# Nanobody variants against ribosomal protein bS6

The target is the bacterial small ribosomal subunit protein bS6.

Target sequence: MPVMRAYELMIIFDGDLSEEAVSGYLSNITSTVESEDGKVVNLLNTEPWGRRKFSYRINHKWEGFYVVLEIATQASNIDSSDRILRLADRSEIVRHKIIRLPDDEAVKRGLLEGETV

Starting nanobody (numbered sequentially, as is the target): EVQLVESGGGLVQPGGSLRLSCAASGFTLLIFAMSWVRQAPGKGLEWIGRIDPFDETDYNPSLKSLVTISRDNSKNTLYLQMNSLRAEDTATYYCARDIVIDGAGSGGLEALDYWGQGTTVTVSS

Modelled complex:
Amino acid sequence: MPVMRAYELMIIFDGDLSEEAVSGYLSNITSTVESEDGKVVNLLNTEPWGRRKFSYRINHKWEGFYVVLEIATQASNIDSSDRILRLADRSEIVRHKIIRLPDDEAVKRGLLEGETV
Amino acid sequence: EVQLVESGGGLVQPGGSLRLSCAASGFTLLIFAMSWVRQAPGKGLEWIGRIDPFDETDYNPSLKSLVTISRDNSKNTLYLQMNSLRAEDTATYYCARDIVIDGAGSGGLEALDYWGQGTTVTVSS
Repeated sequence: MPVMRAYELMIIFDGDLSEEAVSGYLSNITSTVESEDGKVVNLLNTEPWGRRKFSYRINHKWEGFYVVLEIATQASNIDSSDRILRLADRSEIVRHKIIRLPDDEAVKRGLLEGETV
Repeated sequence: EVQLVESGGGLVQPGGSLRLSCAASGFTLLIFAMSWVRQAPGKGLEWIGRIDPFDETDYNPSLKSLVTISRDNSKNTLYLQMNSLRAEDTATYYCARDIVIDGAGSGGLEALDYWGQGTTVTVSS
């Protein structure tokens, strides 16, 4: 009886990273999630995400590319996606964060199917 | 829709402490940087500090010893703890969502895209 959970995975790519390299990372994560019977339900790369310029120079960068993936997967399977990002070249993946969404919010957003509250 | 609602303001005596809350809706607070800003009567905006999605805090140096920013994912809520309050801390306090995720910029008010309505703190004997 696997329990499905919803996560938001925020990734900050280096602003100079090519579109092909970004797509490669996102495809790798998507394939990994799907191989574990999960699904990347949404990819958020438009306002407030996407290419963002800094108001000041920060860490020698003037901008980054922000993507949020909304993922539904079995409990604890998100660790595979976390590992991909932790092992990535830090010149390419500036930072990432994974947050589990509360189940009621996840159902409201359409990330989990199931009983309404 | 994105909303931020501050609460916890009121009248407090000098030397007292107060914790302000900022309830967020319409977005996941923990994946954004969040700032606290205040405006004393007749004065300009003063940035207090920020917390980023990676739990790194940055504070206005003049206030650093008096304030602590924290947050609670289960409640989608940002907090400002203030201690040793003085009359000059009388102000309207705002929380704001910051679109600059990775940066040490104090006073970067132009990056704040959504603001709450504010909560008023009055420090008076």

Every structure and binding outcome here comes from computation, not measurement.

## 1. What does P53Y+G105A+E110L do?

This variant is predicted to bind far worse than the starting design, which remains the incumbent. In CDR2, P53 rests against target M10, and its backbone hydrogen-bonds to target K97, while G105 and E110 in CDR3 make no steady contact. Tyrosine may crowd the proline's site, but the variant has no reliable pose and no substitution is isolated.

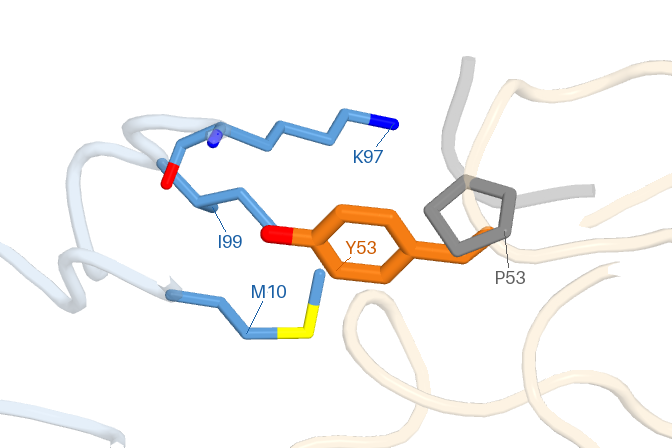
P53Y is shown near target M10, K97 and I99, with the old side chain gray, the new one orange and target residues blue. In every panel, a dashed line is a polar contact in that particular model; the description keeps to bonds found in a majority of the models.

## 2. How does I31T fare?

I31T is predicted to weaken binding. In CDR1, I31 sits against target W49, V68 and I99. The variant cannot be placed confidently, but the smaller, more polar threonine probably suits this hydrophobic patch less well.

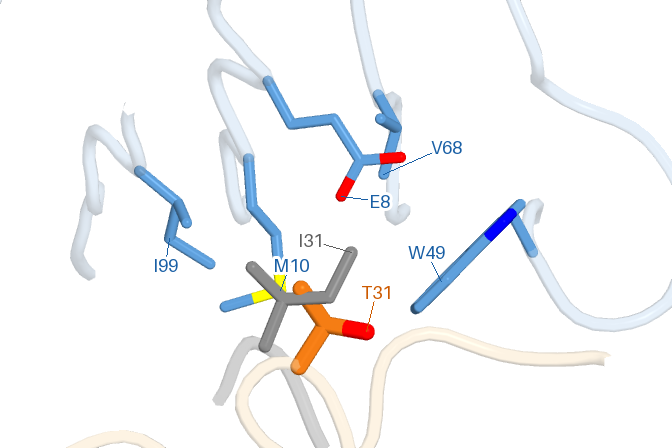
I31T is shown with target M10, W49, V68 and I99.

## 3. What follows from T28H+I31T+E56D?

The combination is expected to reduce affinity sharply. Besides changing I31, it replaces binder T28, which hydrogen-bonds to target E8 and R109, and shortens binder E56, which forms a salt bridge with target R95. The pose is uncertain, though the larger loss than with I31T alone suggests an added cost from one or both.

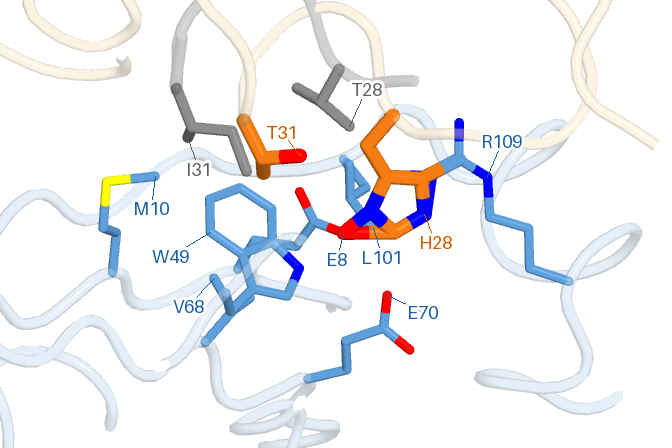
I31T and T28H appear with target E8, W49, V68 and R109.

## 4. How does I101Y affect binding?

It is predicted to bind worse. In CDR3, I101 leans on target Y66. A larger aromatic ring may be hard to accommodate, although no dependable pose confirms this.

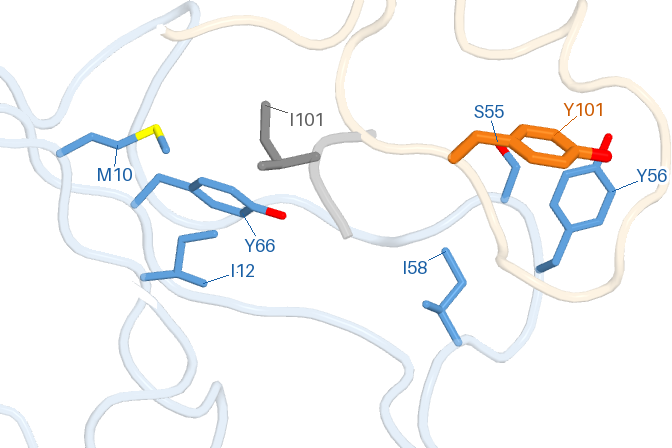
I101Y is laid onto the earlier design's pose, near target M10, I12 and Y66.

## 5. What happens with F54Y?

F54Y is predicted to weaken binding greatly. Binder F54, in CDR2, nestles among target M10, I12, R95, H96 and K97. Tyrosine adds only a hydroxyl, yet no convincing pose emerges, suggesting that the site lacks room or a partner for that group.

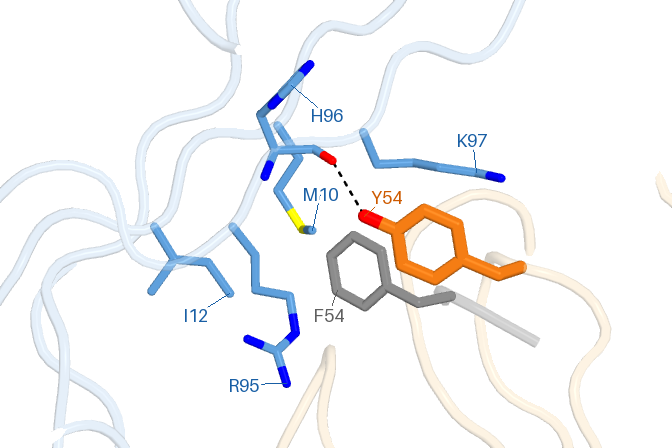
F54Y is shown among target M10, I12, R95, H96 and K97.

## 6. How does T28H+P53L+V100G compare?

Much lower affinity is expected, and the pose is unresolved. The substitutions replace the binder's hydrogen-bonding T28, its rigid P53, and V100, which only grazes target F54 and S55. Lost hydrogen bonds and looser loops could both contribute.

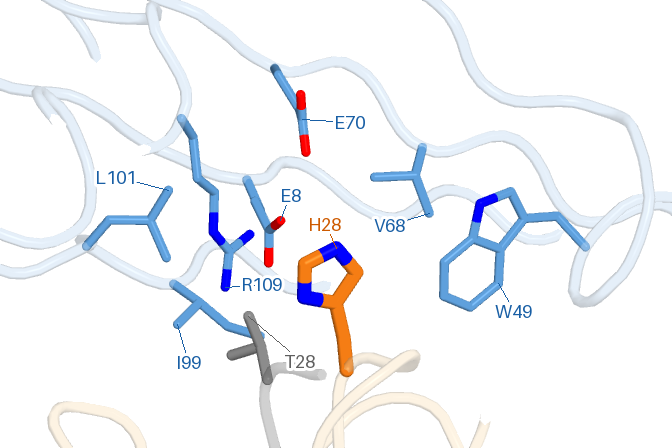
T28H is shown near target E8, I99 and R109.

## 7. What does L30G change?

L30G is predicted to strengthen binding, and this variant becomes the incumbent. In CDR1, L30 lies against target I99, whereas glycine only brushes target K97 and I99. Its neighbors gain contacts: T28 reaches target I99, I31 reaches target M10, and the F27 backbone hydrogen-bonds to target R109. Removing the side chain may let the loop settle closer.

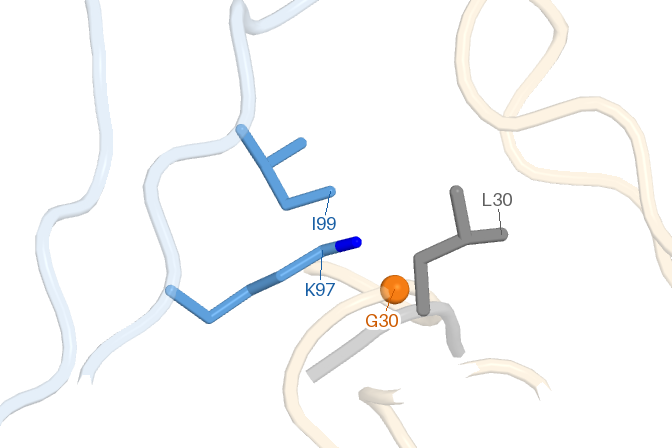
L30G is shown beside target K97 and I99.

## 8. What comes of I101G+D102Y+G108N?

These CDR3 substitutions are expected to enhance affinity, and all are carried forward. Binder D102 touches target I12 and forms a salt bridge with target R95. Tyrosine instead spreads across target I12, F54, I58, V94 and R95, hydrogen-bonds to R95, and makes backbone hydrogen bonds with target S55 and Y66.

Glycine gives up the packing that I101 has in the incumbent against target M10, W49, R52 and Y66, while position 108 stays uninvolved. Elsewhere, G30 gains a backbone bond to target K97, and F27 loses its bond to target R109. The tyrosine plausibly drives the gain, but it is not tested alone.

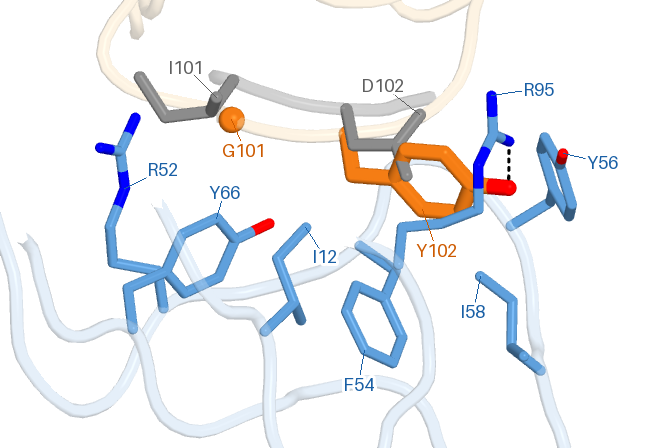
D102Y and I101G appear with target I12, R52, F54, I58, Y66 and R95.

## 9. How does F54V fare?

This variant is predicted to bind much worse. Valine still touches target R95 but loses M10, I12, H96 and K97. It seems too short to fill the ring's space, and a new salt bridge from binder D55 to target K97 does not compensate.

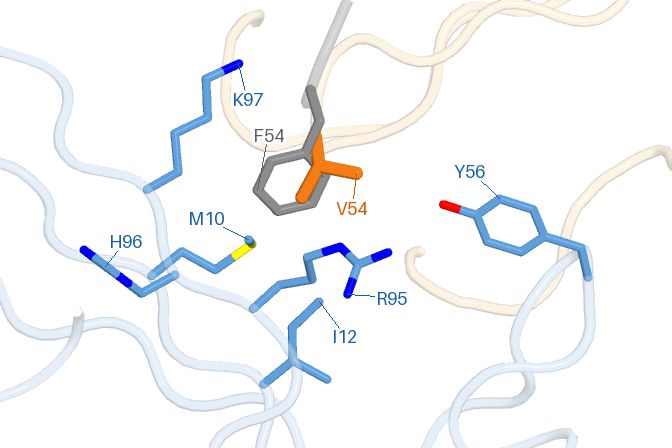
F54V is shown with target M10, I12, R95, H96 and K97.

## 10. What does I99Q+V100G+Y102D do?

The set is predicted to weaken binding. Binder Q99 still hydrogen-bonds to target R52, but G100 loses valine's contact with target S55, and D102 merely skims that serine. Losing tyrosine's broad packing and hydrogen bonds is a likely cause, though the other substitutions may contribute.

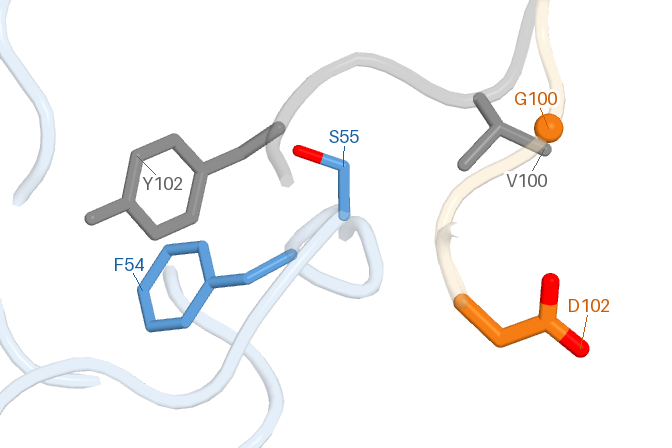
Y102D and V100G appear near target F54 and S55, with the old binder laid onto the new pose.

## 11. What is the effect of F32D?

A large drop in affinity is expected. In CDR1, F32 lies against target P48 and W49. No trustworthy pose results, but a small, charged aspartate is probably a poor partner for those nonpolar rings.

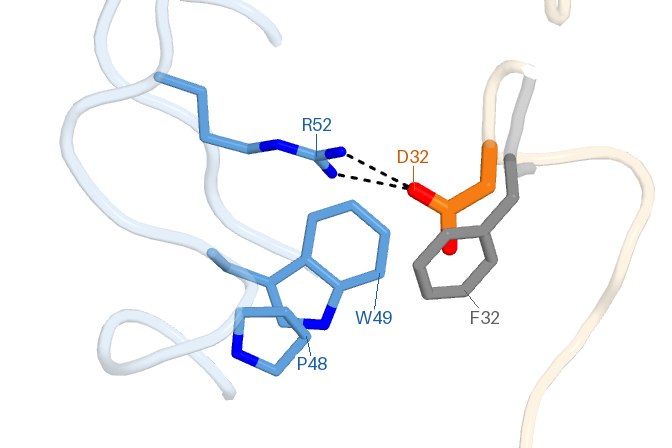
F32D is shown with target P48, W49 and R52.

## 12. How does I31R compare?

I31R is predicted to weaken binding severely. Binder I31 now contacts target M10, W49, V68 and I99. Arginine would bring a long, charged side chain into this hydrophobic patch, which may explain why the variant cannot be reliably placed.

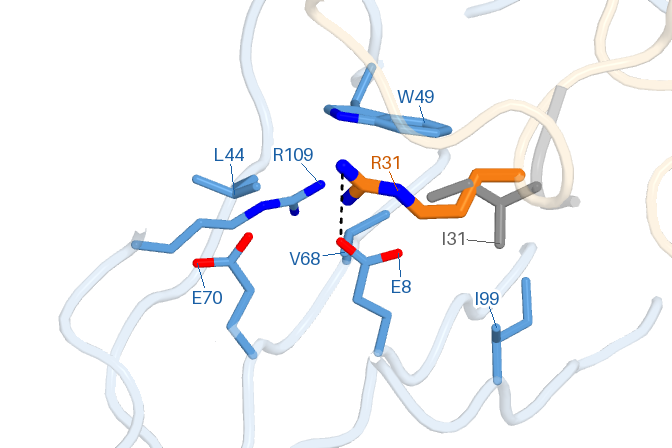
I31R is shown near target E8, W49, V68 and I99.

## 13. What happens with I31L?

I31L is predicted to bind better and joins the incumbent. Leucine keeps isoleucine's partners and also reaches target E8 and K97. Binder F32 picks up target R52, and binder V100 picks up target K53 and F54, although backbone bonds from G30 to target K97 and from Y102 to target Y66 disappear. Taken with threonine and arginine, this suggests a hydrophobic site that leucine's branching fits more closely.

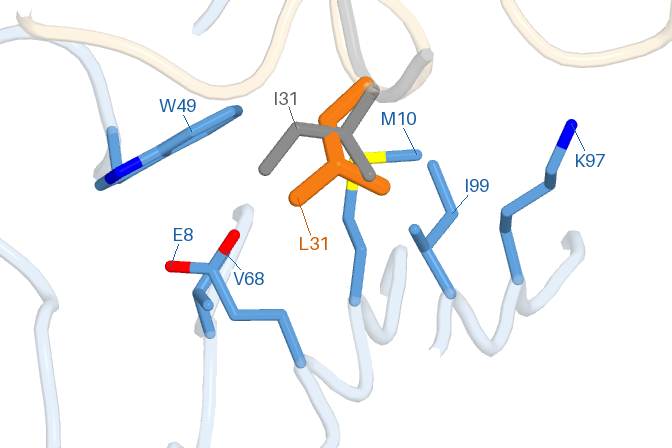
I31L is shown among target E8, M10, W49, V68, K97 and I99.

## 14. What does R97Y change?

It is expected to reduce affinity. Binder R97, at the base of CDR3, only brushes target P48, and tyrosine makes no steady contact, so direct interactions explain little. Binder F32 and I99 both lose their contact with target R52, and V100 loses target F54, hinting that the arginine helps position the loops.

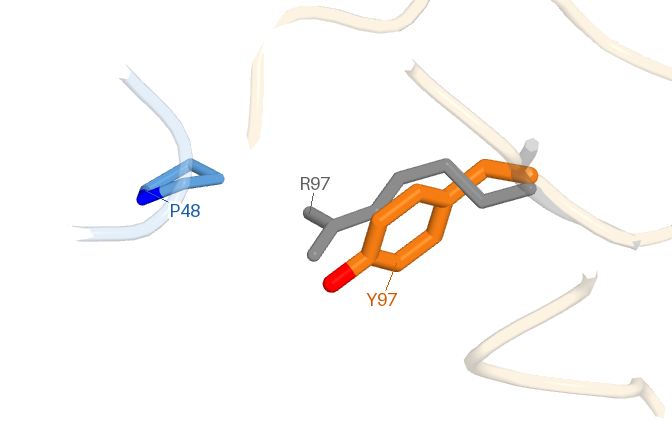
R97Y is shown near target P48.

## 15. How does F54E affect binding?

Far weaker binding is predicted. Glutamate scarcely reaches target R95 and H96 and loses the ring's contacts with target M10, I12 and K97. Binder P53 also parts from target M10, and L31 from target V68. Despite the basic residues nearby, negative charge appears unable to replace nonpolar packing.

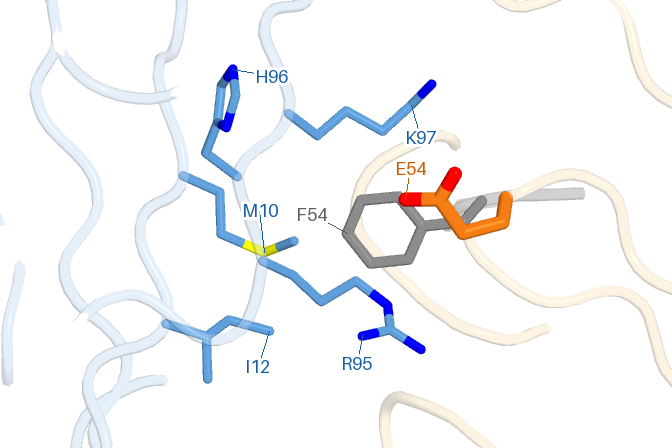
F54E is shown with target M10, I12, R95, H96 and K97.

## 16. What follows from V100Y+G101I+S106A?

Predicted binding is essentially unchanged, so the incumbent stays. Like valine, Y100 lies against target K53, F54 and S55. I101 trades glycine's backbone bond with target K53 for packing against target M10, W49, R52 and Y66, while position 106 remains uninvolved. Losses elsewhere may offset that packing: binder F32 leaves target R52, binder F54 leaves target M10, and Y102 loses a hydrogen bond to target S55.

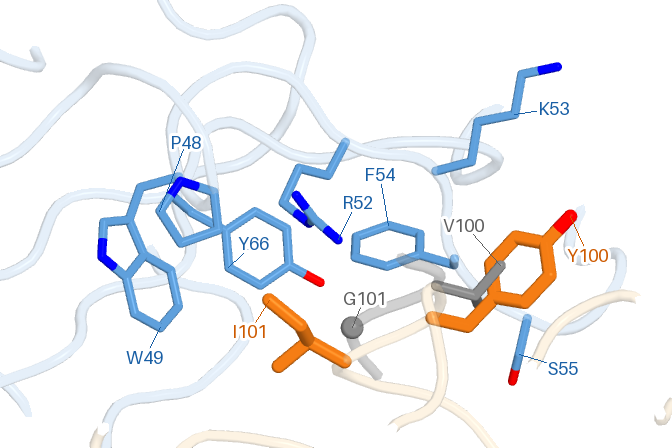
V100Y and G101I appear with target W49, R52, K53, F54, S55 and Y66.

## What bS6 wants from a binder

The best design carries L30G+I31L+I101G+D102Y+G108N and is predicted to bind far better than the start.

Final sequence: EVQLVESGGGLVQPGGSLRLSCAASGFTLGLFAMSWVRQAPGKGLEWIGRIDPFDETDYNPSLKSLVTISRDNSKNTLYLQMNSLRAEDTATYYCARDIVGYGAGSGNLEALDYWGQGTTVTVSS

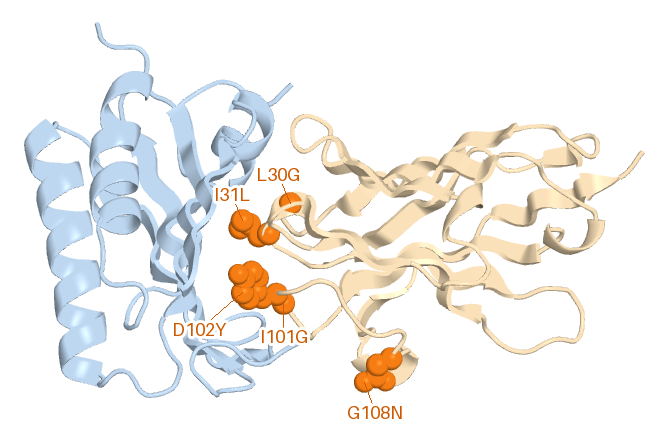
The final complex shows the target in pale blue and the binder in pale orange, with side chains that differ from the start as orange spheres.

The predictions favor well-fitted nonpolar side chains against the target's strands and adjoining loops. In CDR1, that means leucine at 31 against target M10, W49, V68 and I99, phenylalanine at 32 against target P48 and W49, and glycine rather than leucine at 30. In CDR2, phenylalanine at 54 far outperforms tyrosine, valine and glutamate.

In CDR3, the favored design lays Y102 across target I12, F54, I58 and R95, while the loop makes backbone hydrogen bonds with target R52, K53 and S55. Positions 100 and 101 appear more tolerant, at least when changed together. Binder T28, P53 and E56 supply polar contacts that seem worth keeping, though they, like position 102, are changed only in combinations.

The predictions disfavor polar or charged replacements at binder positions 31, 32 and 54, and tyrosine in place of binder R97, even though that arginine hardly meets the target.